# A nanobody against a stage 0 sporulation protein A homolog

The surface that the nanobody covered was mostly helical, with exposed methionine, phenylalanine and isoleucine side chains among a number of glutamates. Beside the helices lay a strand bearing aspartates. This surface belonged to a stage 0 sporulation protein A homolog from Eubacteriales, and the sequence used may be a single domain of it.

Target sequence: MRILIAEDDYVNRRFLFKFFSQYGDCDMVVNGEEAVQAFMFSVEEKDPYDVVCLDIMMPKLDGLKALKMINSIEKEKQITYENLSKKFVITALDNAKDVQNAFELGCEVYVTKPINTDKLIEVMKKLNLDIDDKK

Starting nanobody: QWQLVESGGGLVQAGGSLRLSCTASGFTYIPWAMGWYRQTAGNEREWVALIFRSGIAIYADSVKGRFTISRDNAKNTVYLQMNSLKPEDTAVYYCTAIRRISRAGGVTYWGQGTPVTVSS

The two are predicted to dock like this:
């Protein structure tokens, strides 16, 4: 399983990496531009990310703009490719409009800050990922 | 070193067309992706279109159906055909090229920008 983590906050990024590294190969980026580039590279190599985690509030290119670009890439590549990545967003509690926009863009799950292990286990369940498939 | 030189910008009436081009020089290989962003005064640079080395292209929703991106790998040149232009398309258009440097990392190069003005 390949996982892309896009989070500009060092503490959150390290926490997400520690959690998701138990389930697969993780790449970490710190802004939306890097997230889109990493996603494009994975598709060109025919080794796409299975899971994409996006913080809505990132510098340079925010998480919603990155999600839009990733969806555009998947739409064009799906002509040659059948499995969409599973996407979730990290948000503050008062970002309900942004969460609605993320769902309209194909995000399946959101996680409110502060993040913790219990919230991430719920994400794995909602994405239909096997939480007992640790390596 | 890599240089990106844009051309083709200018003034056009609404409903008109422009064709932007951007030539990469100093490149020893074909850029992994090339494309266009645009910026209006007081705003962030926004994605317009990208085209991969494979020829697959993606577009922002605001330009889909009106703009067409293409590339000529032999000339290291990317083109943006802009049709049915609207006043809201007025911006400085920046050419970009992406060099892959690692599994998940890339370097984005930028041109100097070419202004496009669409009058009503």
């Amino acid at each position: 399983m390949r996982i892309l983590i896009a989070e500009d906050d060092y503490v959150n990024r390290r926490f997400l990496f520690k959690f998701f590294s138990q389930y697969g190969d993780c790449d970490m980026v710190v802004n939306g531009e890097e997230a889109v580039q990493a996603f494009m590279f994975s598709v060109e190599e025919k080794d796409p990310y299975d899971v994409v985690c996006l913080d809505i509030m990132m510098p340079k290119l925010d998480g919603l703009k990155a999600l839009k670009m990733i969806n555009s890439i998947e739409k064009e590549k799906q002509i040659t490719y059948e499995n969409l990545s599973k996407k979730f967003v990290i948000t503050a509690l008062d970002n309900a409009k942004d969460v609605q926009n993320a769902f309209e863009l194909g995000c399946e799950v959101y996680v409110t800050k502060p993040i913790n292990t219990d919230k991430l286990i719920e994400v794995m369940k909602k994405l239909n990922l096997d939480i007992d498939d640790k390596k | 070193q890599w240089q990106l030189v844009e051309s083709g910008g200018g003034l056009v009436q609404a409903g008109g067309s422009l064709r932007l081009s951007c030539t990469a020089s100093g490149f020893t290989y074909i850029p992994w992706a090339m494309g266009w962003y645009r910026q209006t005064a007081g705003n962030e640079r926004e994605w317009v279109a990208l085209i991969f080395r494979s020829g697959i292209a993606i577009y922002a929703d605001s330009v889909k159906g009106r703009f067409t991106i293409s590339r000529d790998n032999a000339k290291n040149t990317v083109y943006l055909q802009m049709n049915s232009l609207k006043p809201e398309d007025t911006a400085v258009y920046y050419c970009t090229a992406i060099r892959r440097i690692s599994r998940a990392g890339g370097v984005t190069y930028w041109g100097q920008g070419t202004p496009v003005t669409v009058s009503s």

All structures and effects on binding were a model's predictions, plausible estimates that were never measured. Residues are numbered sequentially along each chain, without an antibody numbering scheme.

At the start, the binder's Trp32 in CDR1, Leu50 and Phe52 in CDR2, and Ile98 and Arg100 in CDR3 together covered the target's Met40 and Phe41. Binder Arg100 also formed a salt bridge with target Glu45, while binder Arg103 paired with the target's Asp25 and Asp27. Each mutant was made from the best design so far and compared with it.

1. A104Y, in CDR3, ranked far worse than the starting design. The binder's alanine had rested against target Asp27, and with tyrosine there the complex could not be placed with confidence. A large aromatic ring was probably hard to accommodate where the loop met the target's strand.

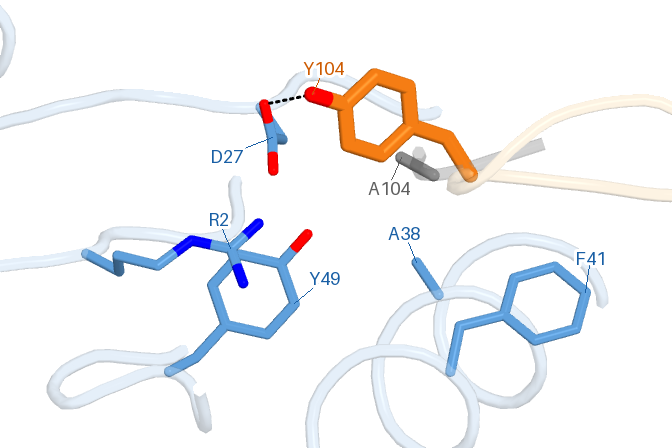
A104Y, with the old side chain in gray, the new one in orange, and target residues including Asp27, Ala38 and Phe41 in blue. Dashes in these pictures mark polar contacts in a single prediction; the text follows the consensus of the predictions, so the two can differ.

2. G106I made predicted binding much weaker. Binder Gly106 had only grazed the target's Gln37 and Phe41, and the mutant had no reliable binding geometry. Glycine may have mattered for the space it left, or for a backbone shape that branched residues adopt poorly.

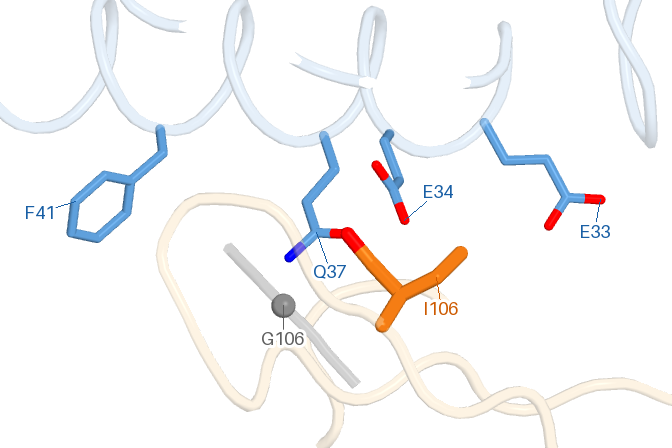
G106I beside target Glu33, Glu34, Gln37 and Phe41.

3. L50I with S102I underperformed badly in silico. The binder's Leu50 had leaned on target Met40, whereas its Ser102 had hardly reached target Phe41. No dependable arrangement emerged for the mutant, so the loss could have come from the altered branching in CDR2, the added bulk in CDR3, or both.

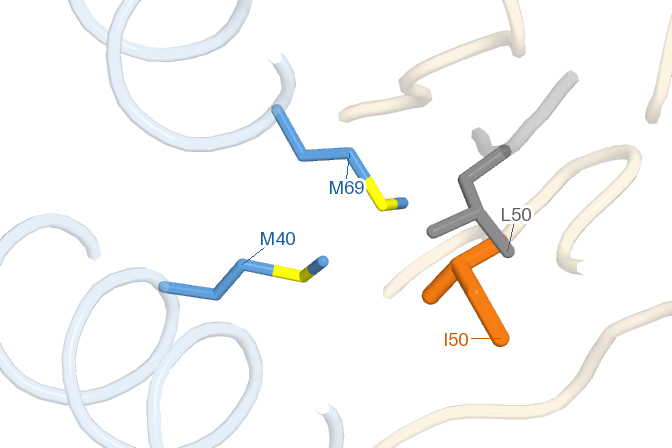
L50I with target Met40 and Met69.

4. S102V with R103K was expected to reduce affinity sharply. Binder Arg103 had bridged to target Asp25 and Asp27, despite the like charge of target Arg2 nearby. Lysine kept the charge but lacked arginine's broad hydrogen-bonding group. That was a plausible cause, although the mutant's contacts were uncertain and the valine may have contributed.

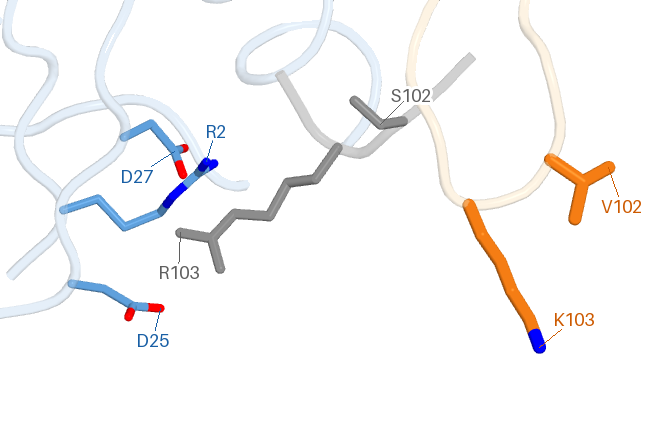
R103K and S102V, laid onto the earlier design's pose, near target Arg2, Asp25 and Asp27.

5. R103Y ranked far below the best design so far. This edit alone removed the positive charge facing the target's Asp25 and Asp27, and the nanobody no longer docked convincingly. The result suggested that arginine's salt bridges helped anchor CDR3.

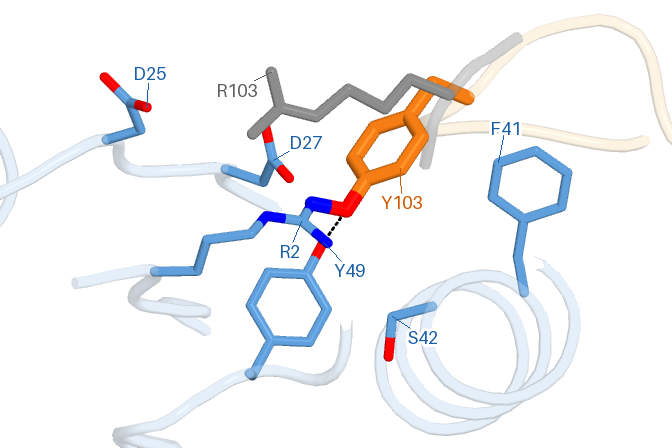
R103Y among target residues including Arg2, Asp25, Asp27 and Tyr49.

6. G105R left predicted binding about the same and was not kept. Where the binder's glycine had skimmed target Phe41, arginine reached a salt bridge with target Glu34. Meanwhile, binder Trp32 lost its contact with target Met40, so a gain and a loss may have cancelled.

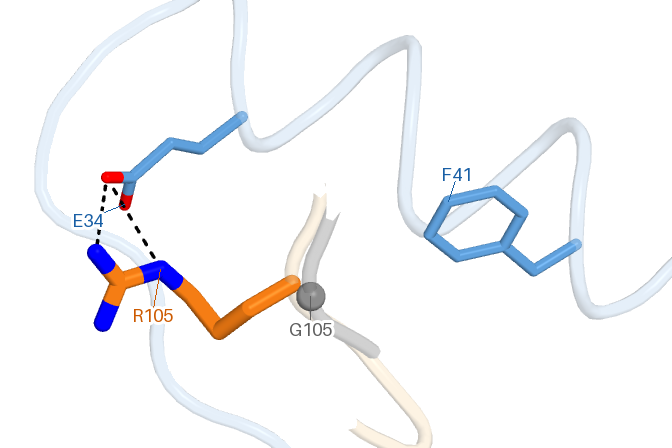
G105R with target Glu34 and Phe41.

7. G106T underperformed by a wide margin in silico. The glycine's light touch on target Gln37 and Phe41 gave way to a complex too uncertain to interpret. Polar threonine had fared like nonpolar isoleucine, which pointed to size or backbone shape as the likely constraint.

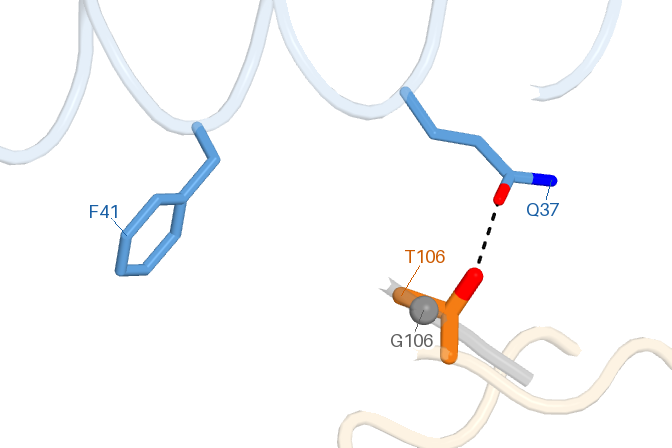
G106T next to target Gln37 and Phe41.

8. R100E with G105H ranked worse. Binder Arg100 had lain against target Phe41 and paired with target Glu45, while binder Gly105 had made little contact. A glutamate could have been repelled by that acidic partner, but the mutant's placement was unreliable and the histidine's share was unknown.

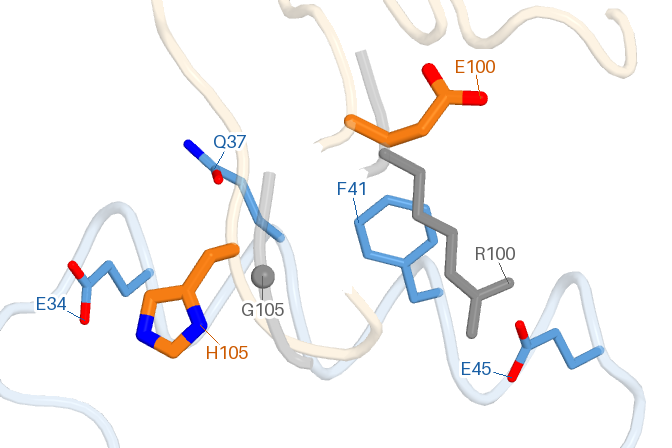
R100E and G105H with target Glu34, Gln37, Phe41 and Glu45.

9. R100N with G105A gave far weaker predicted binding, leaving the starting design as the best so far. Asparagine could not reproduce arginine's salt bridge to target Glu45 and may have been too short to cover target Phe41. Without a trustworthy structure this remained a guess, and replacing the binder's flexible Gly105 could also have mattered.

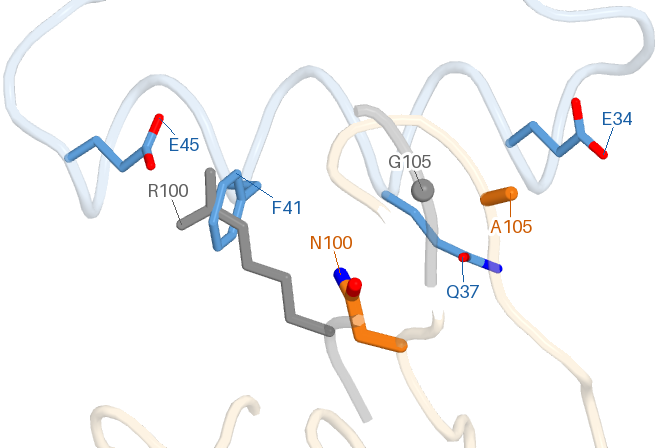
R100N and G105A near target Glu34, Gln37, Phe41 and Glu45.

10. A104V ranked about level with the best design so far and was not carried forward. Valine kept alanine's contact with target Asp27 and extended to target Val29 and Ala38, while binder Arg103 settled against that same aspartate. There seemed to be room for a modestly larger side chain, though the extra contact brought no predicted benefit.

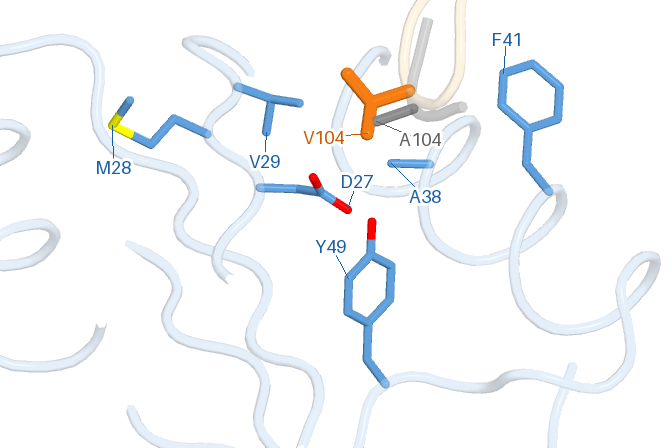
A104V among target residues including Asp27, Val29 and Ala38.

11. F52S, in CDR2, outperformed the starting design in silico and became the best design so far. Phenylalanine had rested on target Met40, and serine kept that contact while adding a hydrogen bond to target Glu44. Binder Ser54 gained a backbone hydrogen bond to the same glutamate, and binder Asp61 formed a salt bridge with target Lys68, although binder Trp32 lost touch with target Met40. Removing the ring may have let CDR2 sit more snugly against the helix.

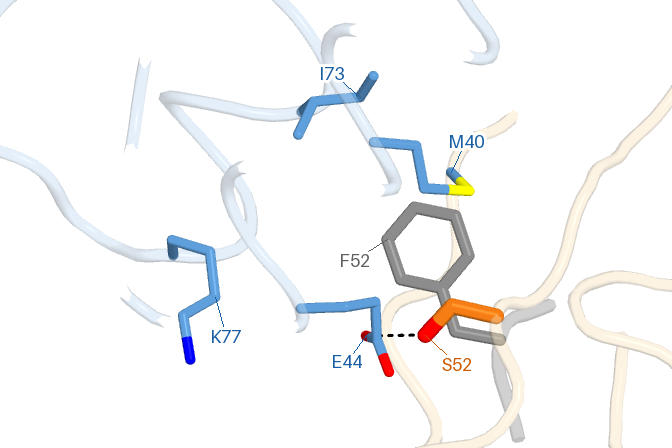
F52S with target Met40, Glu44, Ile73 and Lys77.

12. W32P with R53G was expected to enhance affinity, and both edits were carried forward with F52S. The binder's tryptophan had contacted target Phe41 and Glu44, of which proline retained only Phe41. Binder position 53 just brushed target Glu44 before and after. These contacts did not explain the gain, and neither edit could be credited alone.

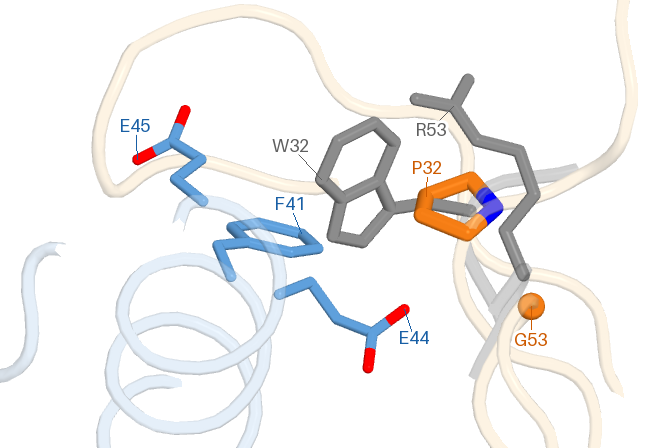
W32P and R53G beside target Phe41, Glu44 and Glu45.

13. A57T ranked far worse than the best design so far. Alanine and threonine alike made only glancing contact with target Glu76. Elsewhere, binder Arg103 came up against target Arg2, but the contacts offered no clear account of so large a loss.

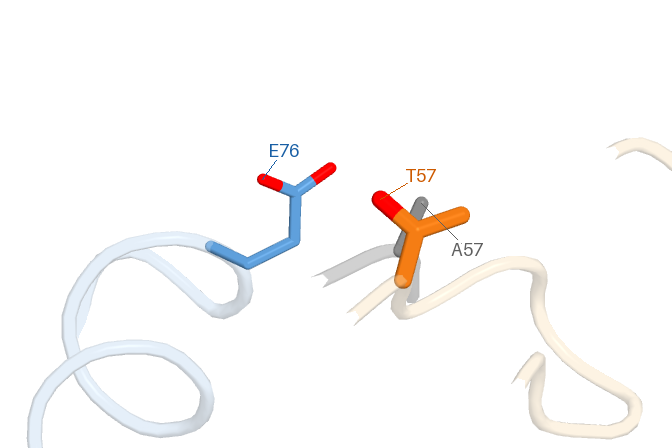
A57T with target Glu76.

14. S54N weakened predicted binding greatly. Asparagine preserved serine's hydrogen bonding to target Glu44, including the backbone bond, and also pressed against that residue. Binder Ile58 gained contact with target Met40, while binder Ile98 came away from target Phe41. The larger side chain may have shifted the nanobody at the expense of CDR3's hydrophobic contact.

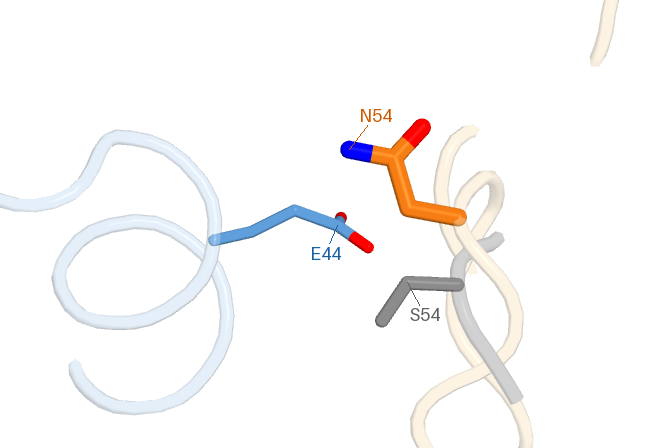
S54N next to target Glu44.

15. S52R underperformed heavily in silico. The binder's serine had fitted against target Met40 and Glu44, and with arginine no credible docking was found. Although a positive charge might seem suited to the glutamate, the long, charged side chain probably fitted poorly beside the methionine.

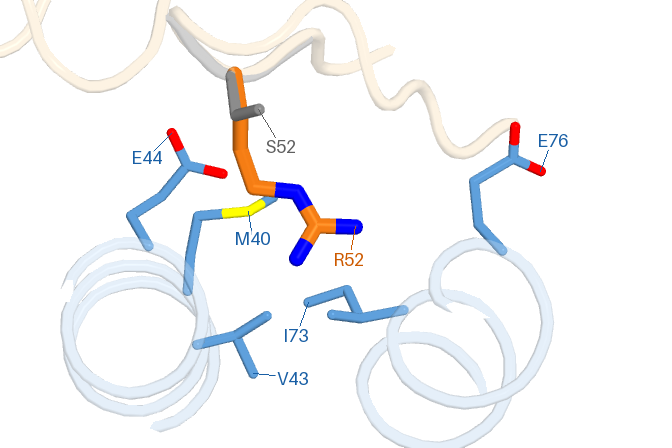
S52R, laid onto the earlier design's pose, near target residues including Met40, Val43 and Glu44.

16. R100Q with G105R gave stronger predicted binding, and this mutant became the best design so far. Binder Gln100 stayed against target Phe41 and replaced the salt bridge to target Glu45 with a hydrogen bond. Binder Arg105, like the glycine before it, scarcely met target Phe41, and this time showed no salt bridge to target Glu34. Binder Arg103 also gained contact with target Arg2. G105R alone had been neutral, which hinted at a role for glutamine, but that was in an earlier background, so the gain belonged to the pair.

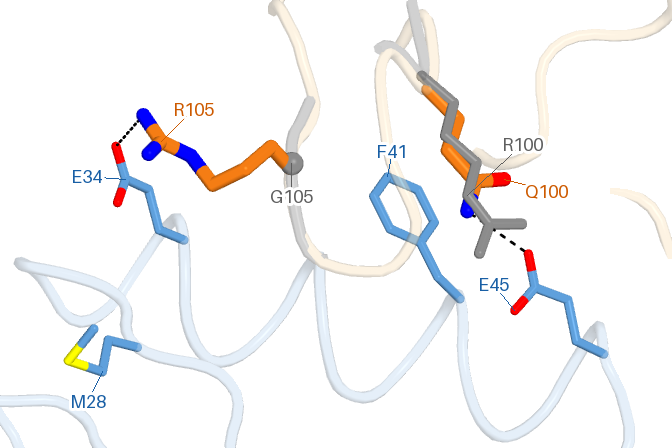
R100Q and G105R with target Met28, Glu34, Phe41 and Glu45.

17. S52L was expected to leave affinity essentially unchanged, and serine stayed. Leucine still lay against target Met40 and Glu44 but gave up serine's hydrogen bond. In possible compensation, binder Gly53 gained a backbone hydrogen bond to target Glu44, and binder Ala33 reached target Met40. The serine hydroxyl therefore appeared dispensable.

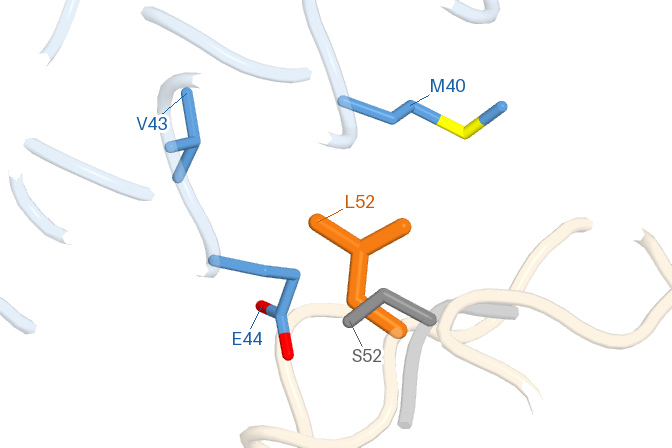
S52L beside target Met40, Val43 and Glu44.

18. S102I with A104Y ranked worse than the best design so far. The binder's isoleucine remained as marginal to target Phe41 as serine had been, and tyrosine rested on target Asp27 as alanine had, so the contacts did not reveal the cause. Both edits had appeared in earlier mutants that ranked worse, and either could have contributed here.

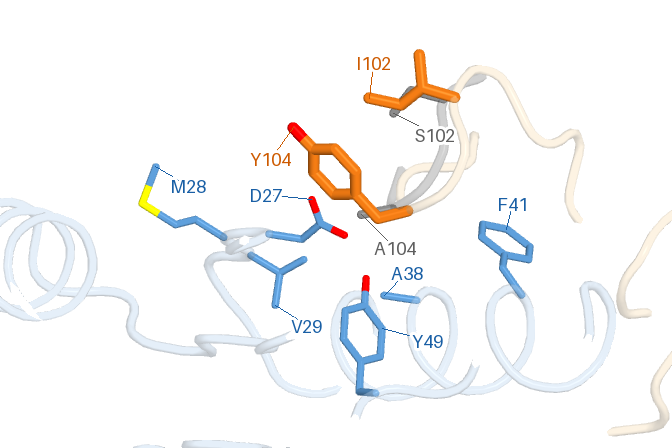
A104Y and S102I among target residues including Asp27, Val29, Ala38 and Phe41.

The best design overall was mutant 16, which carried W32P, F52S, R53G, R100Q and G105R. It ranked far better than the start, and its interface was predicted with moderate confidence.

Final nanobody: QWQLVESGGGLVQAGGSLRLSCTASGFTYIPPAMGWYRQTAGNEREWVALISGSGIAIYADSVKGRFTISRDNAKNTVYLQMNSLKPEDTAVYYCTAIRQISRARGVTYWGQGTPVTVSS

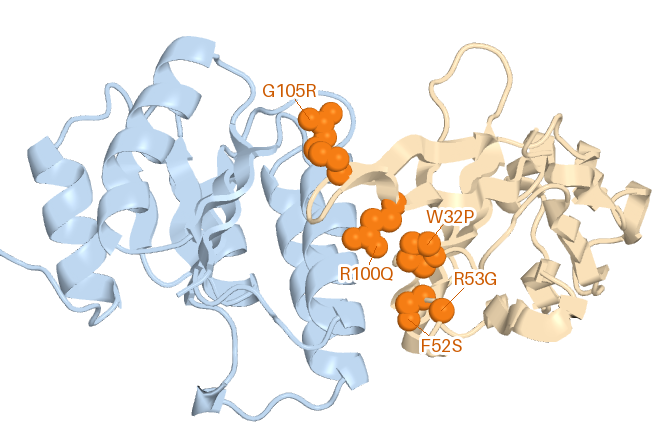
The whole final complex, with the target in pale blue, the binder in pale orange, and the side chains that differ from the start as orange spheres.

Taken together, the predictions favored a binder that covered the target's hydrophobic side chains and supplied polar partners around them. The binder's Leu50 and Ser52 met target Met40, and its Pro32, Ile98 and Gln100 met target Phe41. Its Trp47, Ile56 and Ile58 covered the target helix bearing Met69 and Ile73, while its Asp61 paired with target Lys68 and its Thr108 hydrogen-bonded to target Gln37, though these latter positions were never varied.

In the binder's CDR2, the predictions favored serine or leucine at 52, serine at 54 facing target Glu44, and alanine at 57. Glycine at 53 was favored together with proline at 32. In CDR3, they favored arginine at 103 for the target's Asp25 and Asp27, a small residue such as alanine or valine at 104, and glycine at 106. Position 100 seemed to need a side chain long enough to lie on target Phe41 and donate a hydrogen bond to target Glu45, with glutamine ranking best when accompanied by binder Arg105.

The predictions argued against phenylalanine or arginine at binder position 52, asparagine at 54, threonine at 57, tyrosine at 103 or 104, and branched residues at 106. Isoleucine at 50, glutamate or asparagine at 100, isoleucine or valine at 102, and lysine at 103 were also disfavored, but were seen only in paired edits. On this surface, added bulk or extra contact alone did not reliably strengthen predicted binding.